Scientist: Let's start with the starting design and how it sits. The target is a phytanoyl-CoA dioxygenase family protein from Bacteroidota, possibly one domain of it, and the binder is an 83-residue minibinder.
Target sequence: MLAGIEAVLGREYKLSSLNYRAAKPGKGHQKLHVDWKNTVVNGAYQVCNSIWLLDDFTESNGSTRIVPKTHKLNRLPDEVMADPNDKHPDEIRIIAPAGSVFIFNSHVWHGGTTNLTDKDRRSIHSYFCNRAQPQQIDQSRYITEETLHRIGERGRYILAV
Starting binder sequence: MSAEEIAKANGAKKITLSDGTTVLVVDPGVDFAIIIPTPEEMAEAIREAASNPMALFERAFREADENPELEEELLRYLRELKS

Predicted starting complex, target first:
């Protein structure tokens, strides 16, 4: 995981938020969007996401969709597509077994898809940002003392605690 | 599904790290990657995450400390693809 985040953001990053999420039956659809709306200059990406798969991601259970290479456009889906809710011709769905980690540059056009099954599709989202950006969640308010000691100096630096 | 079938379904290139971990990488520049641990590590990772999401970070930091050569291997490959 950490190598994938560093490949996108470089060495100066921190955890912005950590969230449990489930695509519930009949839910999960999101329009294509980006997690950073400002222009990226000289490939200085500001945000990166990782999704930890607690269930399999399949073609039918609300797997994430992305449009490859769109992180390089400096264009929002709304600026190009008539309706970002629509299927993009180049979009792909993330297919992987439970226990996998999906890491993506969050400047890429992405969104959820509808879970067509009768079971929750569970995941954990960890959102990383350049250290210059504010965290979505102040990790120092929620970390336990035991966890603080176990994660070491590198862990405390990345969590900004 | 096999790692090859998963790679094809995602339009990804398969890389196998020295410890047998499979990494699927779409295109140079790291649009996205999928890390598929060994079957033993999958079961453990799911149990840890279900009980405490912070345990995933503890695991990631511990693995990086215990296996720095694997982290360097993956990072070098991703950077070469980016360039």
Where does the binder touch?

Colleague: Its strand, residues 31 to 36, runs beside a target strand, with backbone pairing to the target's Val101, Ile103 and Asn105. Helix 1 reaches the target's Ile95 and Pro97, and helix 2 covers Pro97 to Gly99. Helix 3 is the busiest part: Pro53, Leu56 and Phe57 meet a greasy patch including the target's Leu18, Trp52 and Ile124, while Glu58 pairs with Arg150. Helix 4 lies along the target's first helix, near Ala3, Glu6 and Ala7. Nothing here is a lab measurement: the structures are modelled, and each effect is called from how the prediction model rates the interface.

Scientist: First mutant: N10K, in helix 1. Asn10's side chain hydrogen-bonds to the backbone of the target's Ile95 and rests against that residue. Does the mutation favour binding?

Colleague: It is predicted to disfavour binding. Lys10 only grazes the target's Ile92, and the binder's Ile6 loses Pro97. The likely reason is the lost hydrogen bond, since the lysine finds no acidic partner in its place.

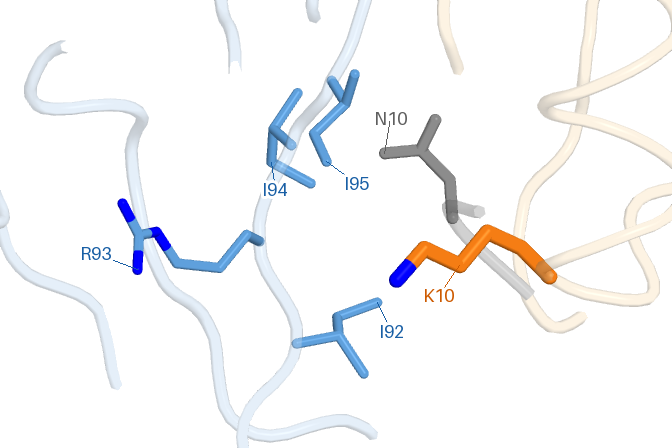
Close-up of N10K near the target's Ile92, Arg93, Ile94 and Ile95, with the old side chain in gray, the new one in orange and target residues in blue. Each close-up shows one of several predicted models, with close polar atoms joined by dashes; the discussion ignores those that don't recur across predictions.

Scientist: So Asn10 stays. Next is I6R, also in helix 1, where Ile6 sits against the target's Pro97. Which way does predicted binding move?

Colleague: No directional change is predicted. Arg6 forms a salt bridge with the target's Glu59, and the binder's Ala3 now meets Ile95. Against that, Asn10 loses its hydrogen bond to Ile95 and Ile35 loses Ile103. The new charge pair probably offsets what is lost.

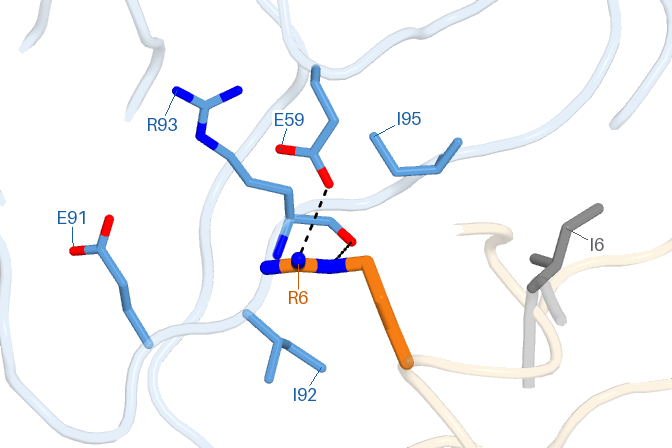
Close-up of I6R, with the old binder laid onto the new pose, near the target's Glu59, Glu91, Ile92, Arg93 and Ile95.

Scientist: The parent sequence is still the starting one, then. Now a double mutant, M42Y with L75W. Met42, in helix 2, covers the target's Pro97; Leu75, in helix 4, lies against Ala3, Glu6 and Ala7. Up, down or flat?

Colleague: Down, by the prediction. The model settles on no clear position for either new ring. Both may be too bulky for their places, but the pair can't tell us which one does the harm.

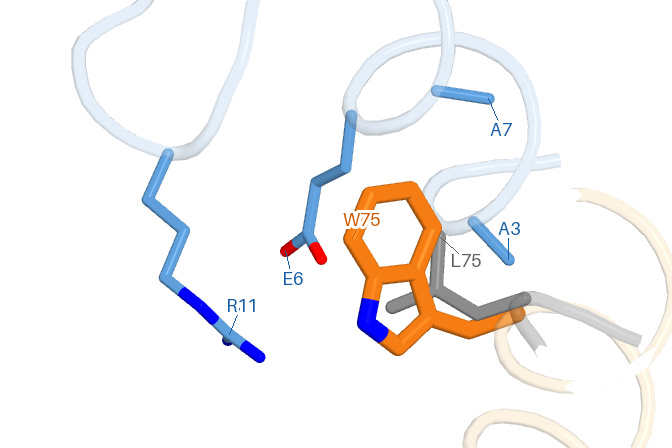
Close-up of L75W near the target's Ala3, Glu6, Ala7 and Arg11.

Scientist: Keeping the parent sequence, take L56M in the middle of helix 3. Leu56 packs against the target's Trp52 and Ile124. Does methionine loosen the hold?

Colleague: No, the predicted hold is unaffected. Met56 meets the same two residues, presumably because it is also greasy and of similar size.

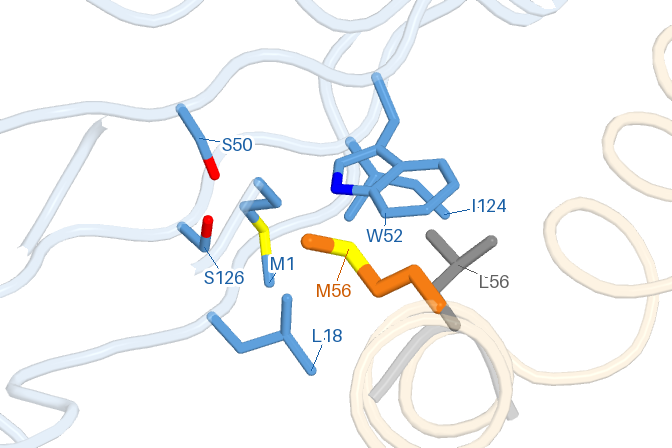
Close-up of L56M near the target's Met1, Leu18, Ser50, Trp52, Ile124 and Ser126.

Scientist: Not adopted, so the parent sequence is unchanged. What about I35T with L74M? Ile35, in the strand, pairs with Val101 through its backbone and rests its side chain on Ile103. Leu74, in helix 4, touches the target's Ala3.

Colleague: The pair neither favours nor disfavours binding, as predicted. Thr35 keeps the backbone pairing but gives up Ile103, and Met74 still touches Ala3. Elsewhere, Ile46 loses Gly99 and Leu56 loses Ile124. The surviving backbone pairing may count for more than the side chain at 35, though one mutation could be masking the other.

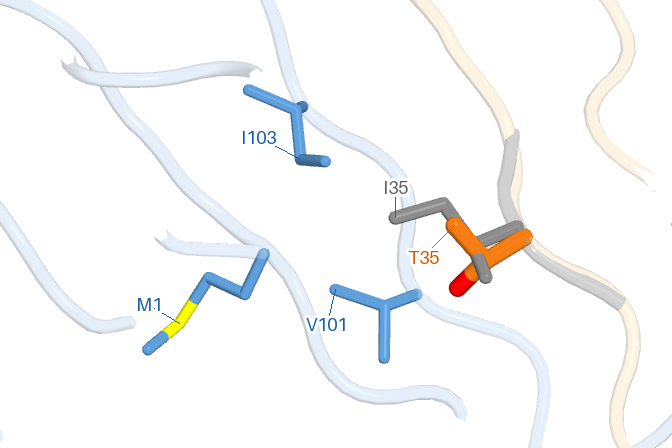
Close-up of I35T near the target's Met1, Val101 and Ile103.

Scientist: Still the same parent sequence. The next mutant is A33M with A45I. Ala33 pairs with Ile103 through its backbone, while Ala45, in helix 2, has no steady target contact. What direction?

Colleague: Upward: binding is predicted to improve. Met33 keeps the pairing and adds side-chain contact with the target's Gly4 and Ile103, and Ile45 now reaches Trp52. Ile34 gains Ala96, though in helix 4 Leu75 loses Ala7 and Arg79 loses its salt bridge with Glu6. Larger greasy side chains probably fill space the alanines left open, but the two aren't separated.

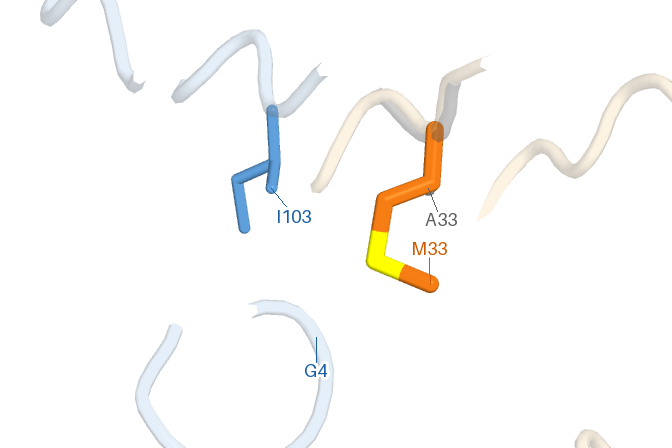
Close-up of A33M near the target's Gly4 and Ile103.

Scientist: Then the parent sequence now carries Met33 and Ile45. From there, M33F with L78K: Met33 touches Gly4 and Ile103, and Leu78, in helix 4, lies against the target's Ala7. Up, down or flat?

Colleague: Down, in the prediction. Phe33 keeps Met33's contacts and adds Ala7, while Lys78 swaps greasy contact for a hydrogen bond to Ala7's backbone. Ile34 loses Ala96, and Glu71 loses a salt bridge with Arg154. Putting a charge in place of a greasy side chain at 78 may be costly, but the contacts don't settle which mutation matters.

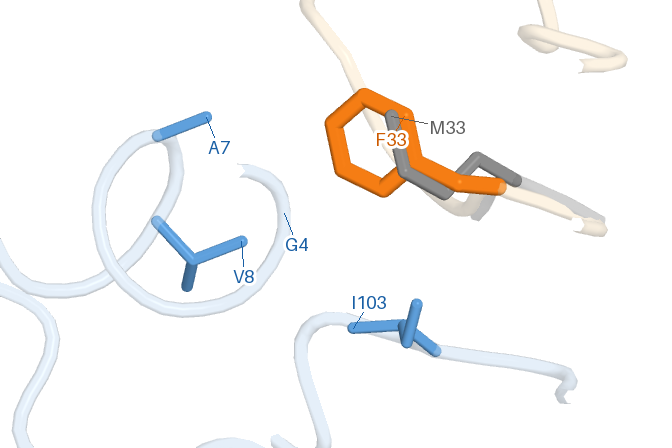
Close-up of M33F near the target's Gly4, Ala7, Val8 and Ile103.

Scientist: So Met33 and Leu78 remain. G29S is in the loop before the strand, where Gly29 comes only marginally near the target's His71. Does serine reduce the hold?

Colleague: No, the hold is predicted to stay as it is. Ser29 makes only faint contact with His71 and Lys72. A small side chain at this edge probably has little to grip.

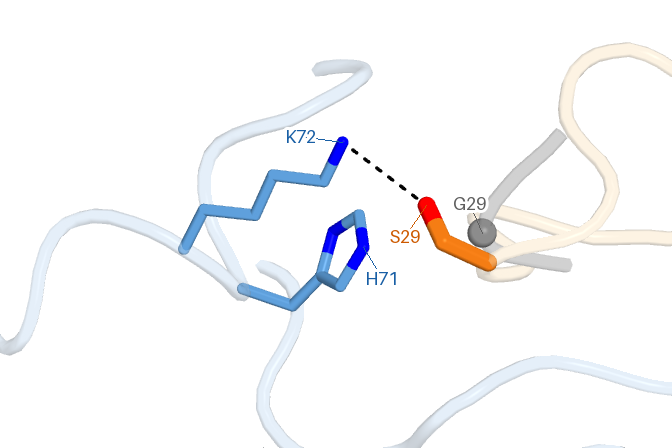
Close-up of G29S near the target's His71 and Lys72.

Scientist: The parent sequence stands. Now M42W with K82Y. Met42 currently covers Pro97 and Gly99, and Lys82, near the end of helix 4, hydrogen-bonds to the backbone of the target's Ala7. Does this pair favour binding?

Colleague: It is expected to disfavour binding. Trp42 hydrogen-bonds to Ala98's backbone and lies on Ala98 and Gly99, but Tyr82 has no steady contact. Ala9 and Asn10 also come away from Ile95, and Ile34 from Ile94. The large ring at 42 may disturb its neighbours, though the lost lysine contact could matter as well.

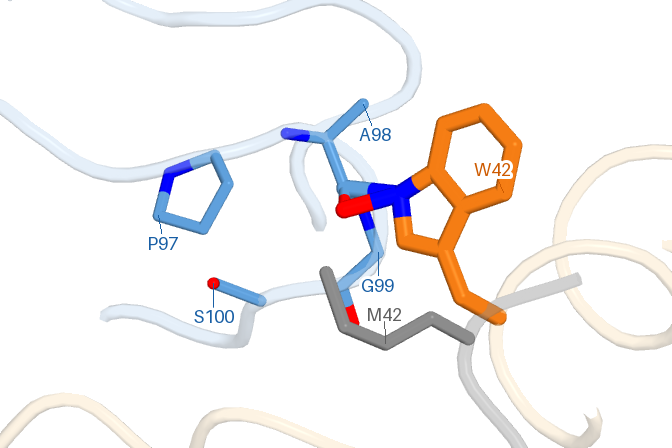
Close-up of M42W near the target's Pro97, Ala98, Gly99 and Ser100.

Scientist: Both mutations are dropped, then. P37G is in the loop after the strand, where Pro37 sits on the target's Gly99. Which direction?

Colleague: Downward: binding is predicted to deteriorate. Gly37 has no steady contact, and Ile34 loses Ile94. Arg79 does regain its salt bridge with Glu6, and Glu71 no longer sits close to that like-charged residue. Glycine likely costs both the side-chain contact and some stiffness in the loop.

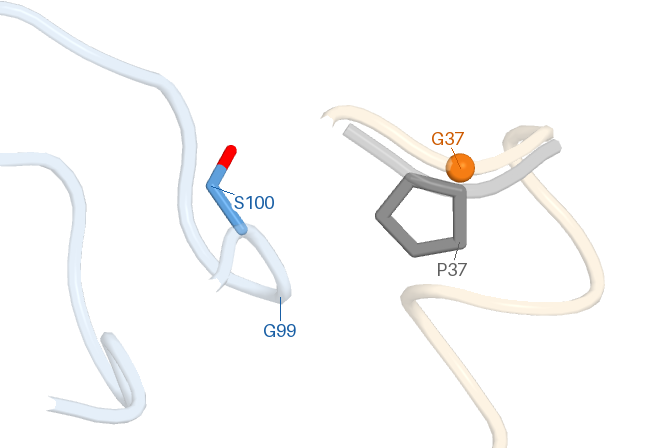
Close-up of P37G near the target's Gly99 and Ser100.

Scientist: Pro37 stays in the parent sequence. The other loop proline is Pro28, just before the strand, with no steady target contact. What does P28A do: up, down or flat?

Colleague: Up, as modelled. Ala28 itself has at most a faint touch with the target's Ala7. Around it, Asp27 gains a hydrogen bond to His71, and Val30 meets Tyr45 and hydrogen-bonds to Asn105 through its backbone. Asp31 gives up its own bond to His71, and in helix 1 Ile6 loses Pro97 and Asn10 stops packing on Ile95. The effect looks indirect, perhaps because the loop is freer without proline.

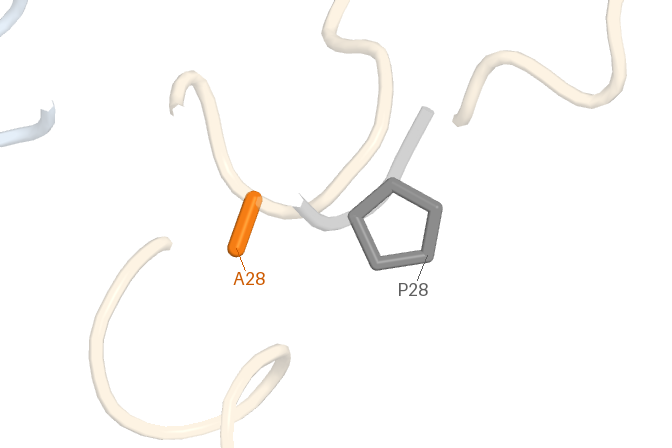
Close-up of P28A, where no target residue is close enough to be drawn.

Scientist: Ala28 joins the parent sequence. Next, A60L in helix 3. Ala60 just brushes the target's Met1 and Leu2. Does a bigger side chain weaken the hold?

Colleague: No, the predicted hold becomes firmer. Leu60 reaches Trp52, Phe57 now touches Trp52 too, and Glu71 hydrogen-bonds to Leu2's backbone. Pro37 loses Gly99 and Phe61 loses Ile151. The added greasy contact with Trp52 is the likely benefit.

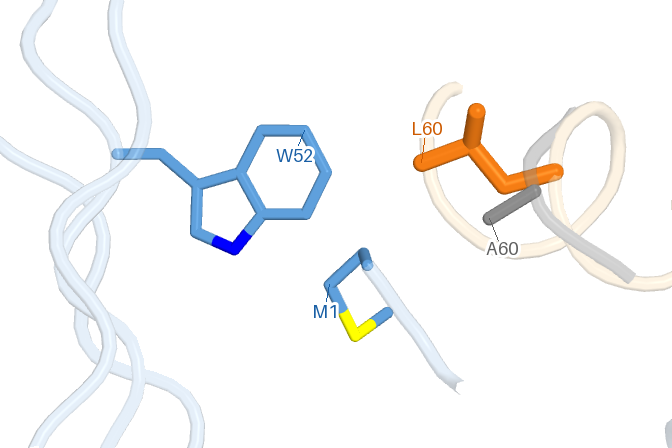
Close-up of A60L near the target's Met1 and Trp52.

Scientist: With Leu60 now in the parent sequence, consider F57L with L60A. Phe57 spans Met1, Leu18, Trp52, Ser126 and Phe128, and Leu60 lies on Trp52. Does shrinking both favour binding?

Colleague: It is predicted to favour binding. Leu57 settles on Leu15 and Leu18, and Ala60 rests on Met1. Helix 1 recovers: Ile6 meets Pro97, Ala9 meets Ile95, and Asn10 hydrogen-bonds to Ile95's backbone again. Glu58 loses Ile151, and Glu71 loses Leu2. Less bulk in helix 3 may let the rest sit better, but the credit belongs to the pair.

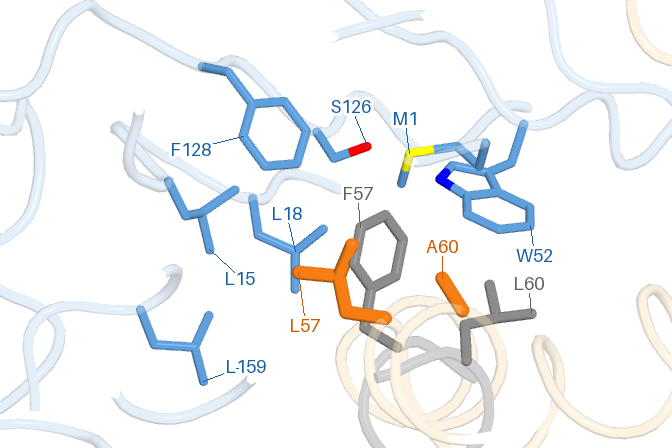
Close-up of F57L and L60A near the target's Met1, Leu15, Leu18, Trp52, Ser126, Phe128 and Leu159.

Scientist: So the parent sequence has Leu57, and position 60 is alanine again. What of L56A with E58K? Leu56 touches Trp52 and Ile124; Glu58 contacts Thr147, including a hydrogen bond, and forms a salt bridge with Arg150. Which way?

Colleague: Downward, and by a large margin in the prediction. Ala56 keeps only Trp52. Lys58 loses Thr147 and sits near Arg150, so like charges face each other. Ile6 and Ile36 lose Pro97 and Ala9 loses Ile95, despite small gains at Pro37, Ala60 and Glu71. The charge reversal is a likely cause, though the smaller residue at 56 may contribute.

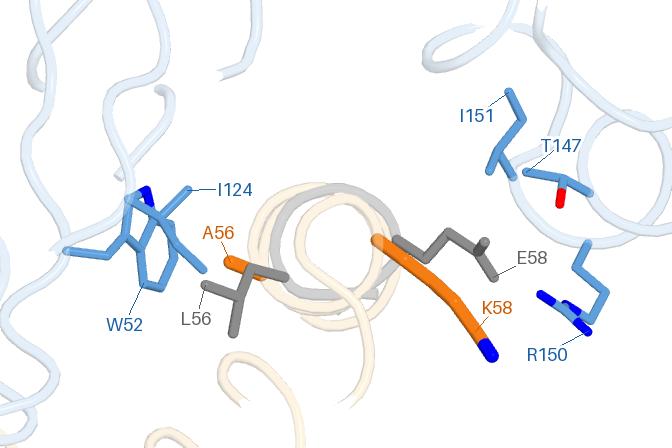
Close-up of E58K and L56A near the target's Trp52, Ile124, Thr147, Arg150 and Ile151.

Scientist: Leu56 and Glu58 are kept. Now P53I, at the start of helix 3, where Pro53 lies on the target's Leu18 and Ile124. Up, down or flat?

Colleague: Down, and far down, by the prediction. Ile53 finds no steady contact, and its neighbours suffer: Ile45 loses Trp52, Ala49 loses Leu54 and Met54 loses Thr147. Proline's rigid shape may suit this spot, but the contacts don't show why isoleucine, which is also greasy, fails to replace it.

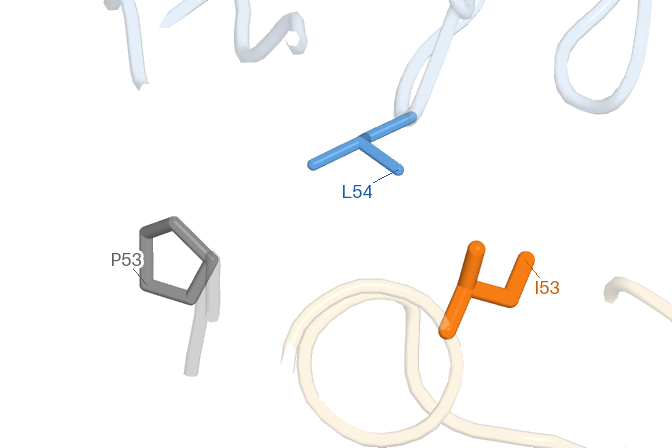
Close-up of P53I, with the old binder laid onto the new pose, near the target's Leu54.

Scientist: Pro53 remains. Then I45A with L57F, which restores the starting residues at both positions. Ile45 lies on Trp52, and Leu57 on Leu15 and Leu18. Does the hold suffer?

Colleague: Yes, the hold is predicted to be much reduced. Ala45 touches nothing steadily, while Phe57 regains Met1, Leu18, Trp52 and Ser126. Met1 and Ala9 leave Ile95, and Ile6 shifts from Pro97 to Ile92, although Ala3 gains backbone pairing with Ile95 and contact with Ala96. Losing the greasy contact at 45 probably hurts, but the share due to Phe57 is unclear.

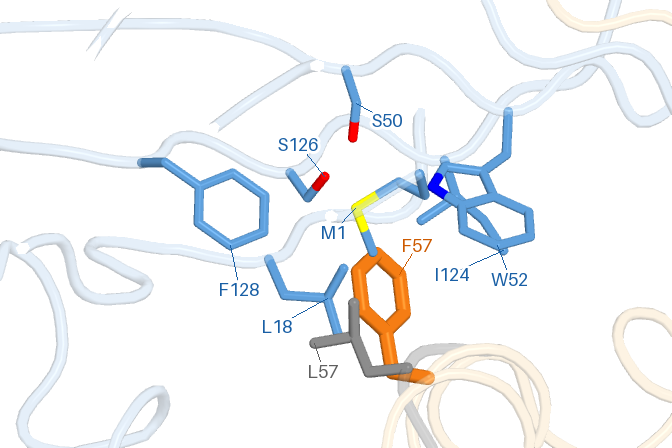
Close-up of L57F near the target's Met1, Leu18, Ser50, Trp52, Ile124, Ser126 and Phe128.

Scientist: Which sequence comes out best overall?

Colleague: The parent sequence those last mutants were built on. It differs from the start by P28A, A33M, A45I and F57L, and is predicted to bind far better, though real binding remains unknown.
Final binder sequence: MSAEEIAKANGAKKITLSDGTTVLVVDAGVDFMIIIPTPEEMAEIIREAASNPMALLERAFREADENPELEEELLRYLRELKS

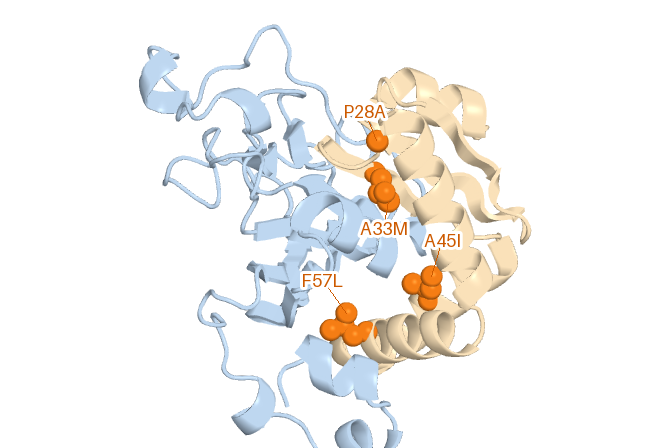
The whole final complex, with the target in pale blue, the binder in pale orange and the side chains that differ from the start as orange spheres.

Scientist: What does this target want from a binder, then?

Colleague: The predictions favor a strand that pairs with the target's Val101, Ile103 and Asn105, with a long, flexible, greasy side chain such as methionine at 33. They favor a compact greasy face on helix 3: proline at 53, and leucine or methionine at 56. Leucine at 57 appears in the best design, but always tested alongside another change. An acid at 58 suits Thr147 and Arg150, and a greasy residue at 45 suits Trp52, again judged only from paired mutations.

Asparagine at 10 and proline at 37 are worth keeping, whereas proline at 28 is better replaced by alanine. Positions 6 and 29 tolerate the single changes tried, and 35 and 74 tolerate theirs together.

As for what to avoid, lysine at 10 does worse, and lysine at 58 is a poor prospect beside Arg150. Aromatic rings at 42 appear only in pairs that do worse, so they are suspect rather than excluded. Nor is more contact always better: Phe57 touches more of the target than Leu57, yet the predictions favor the designs with leucine there.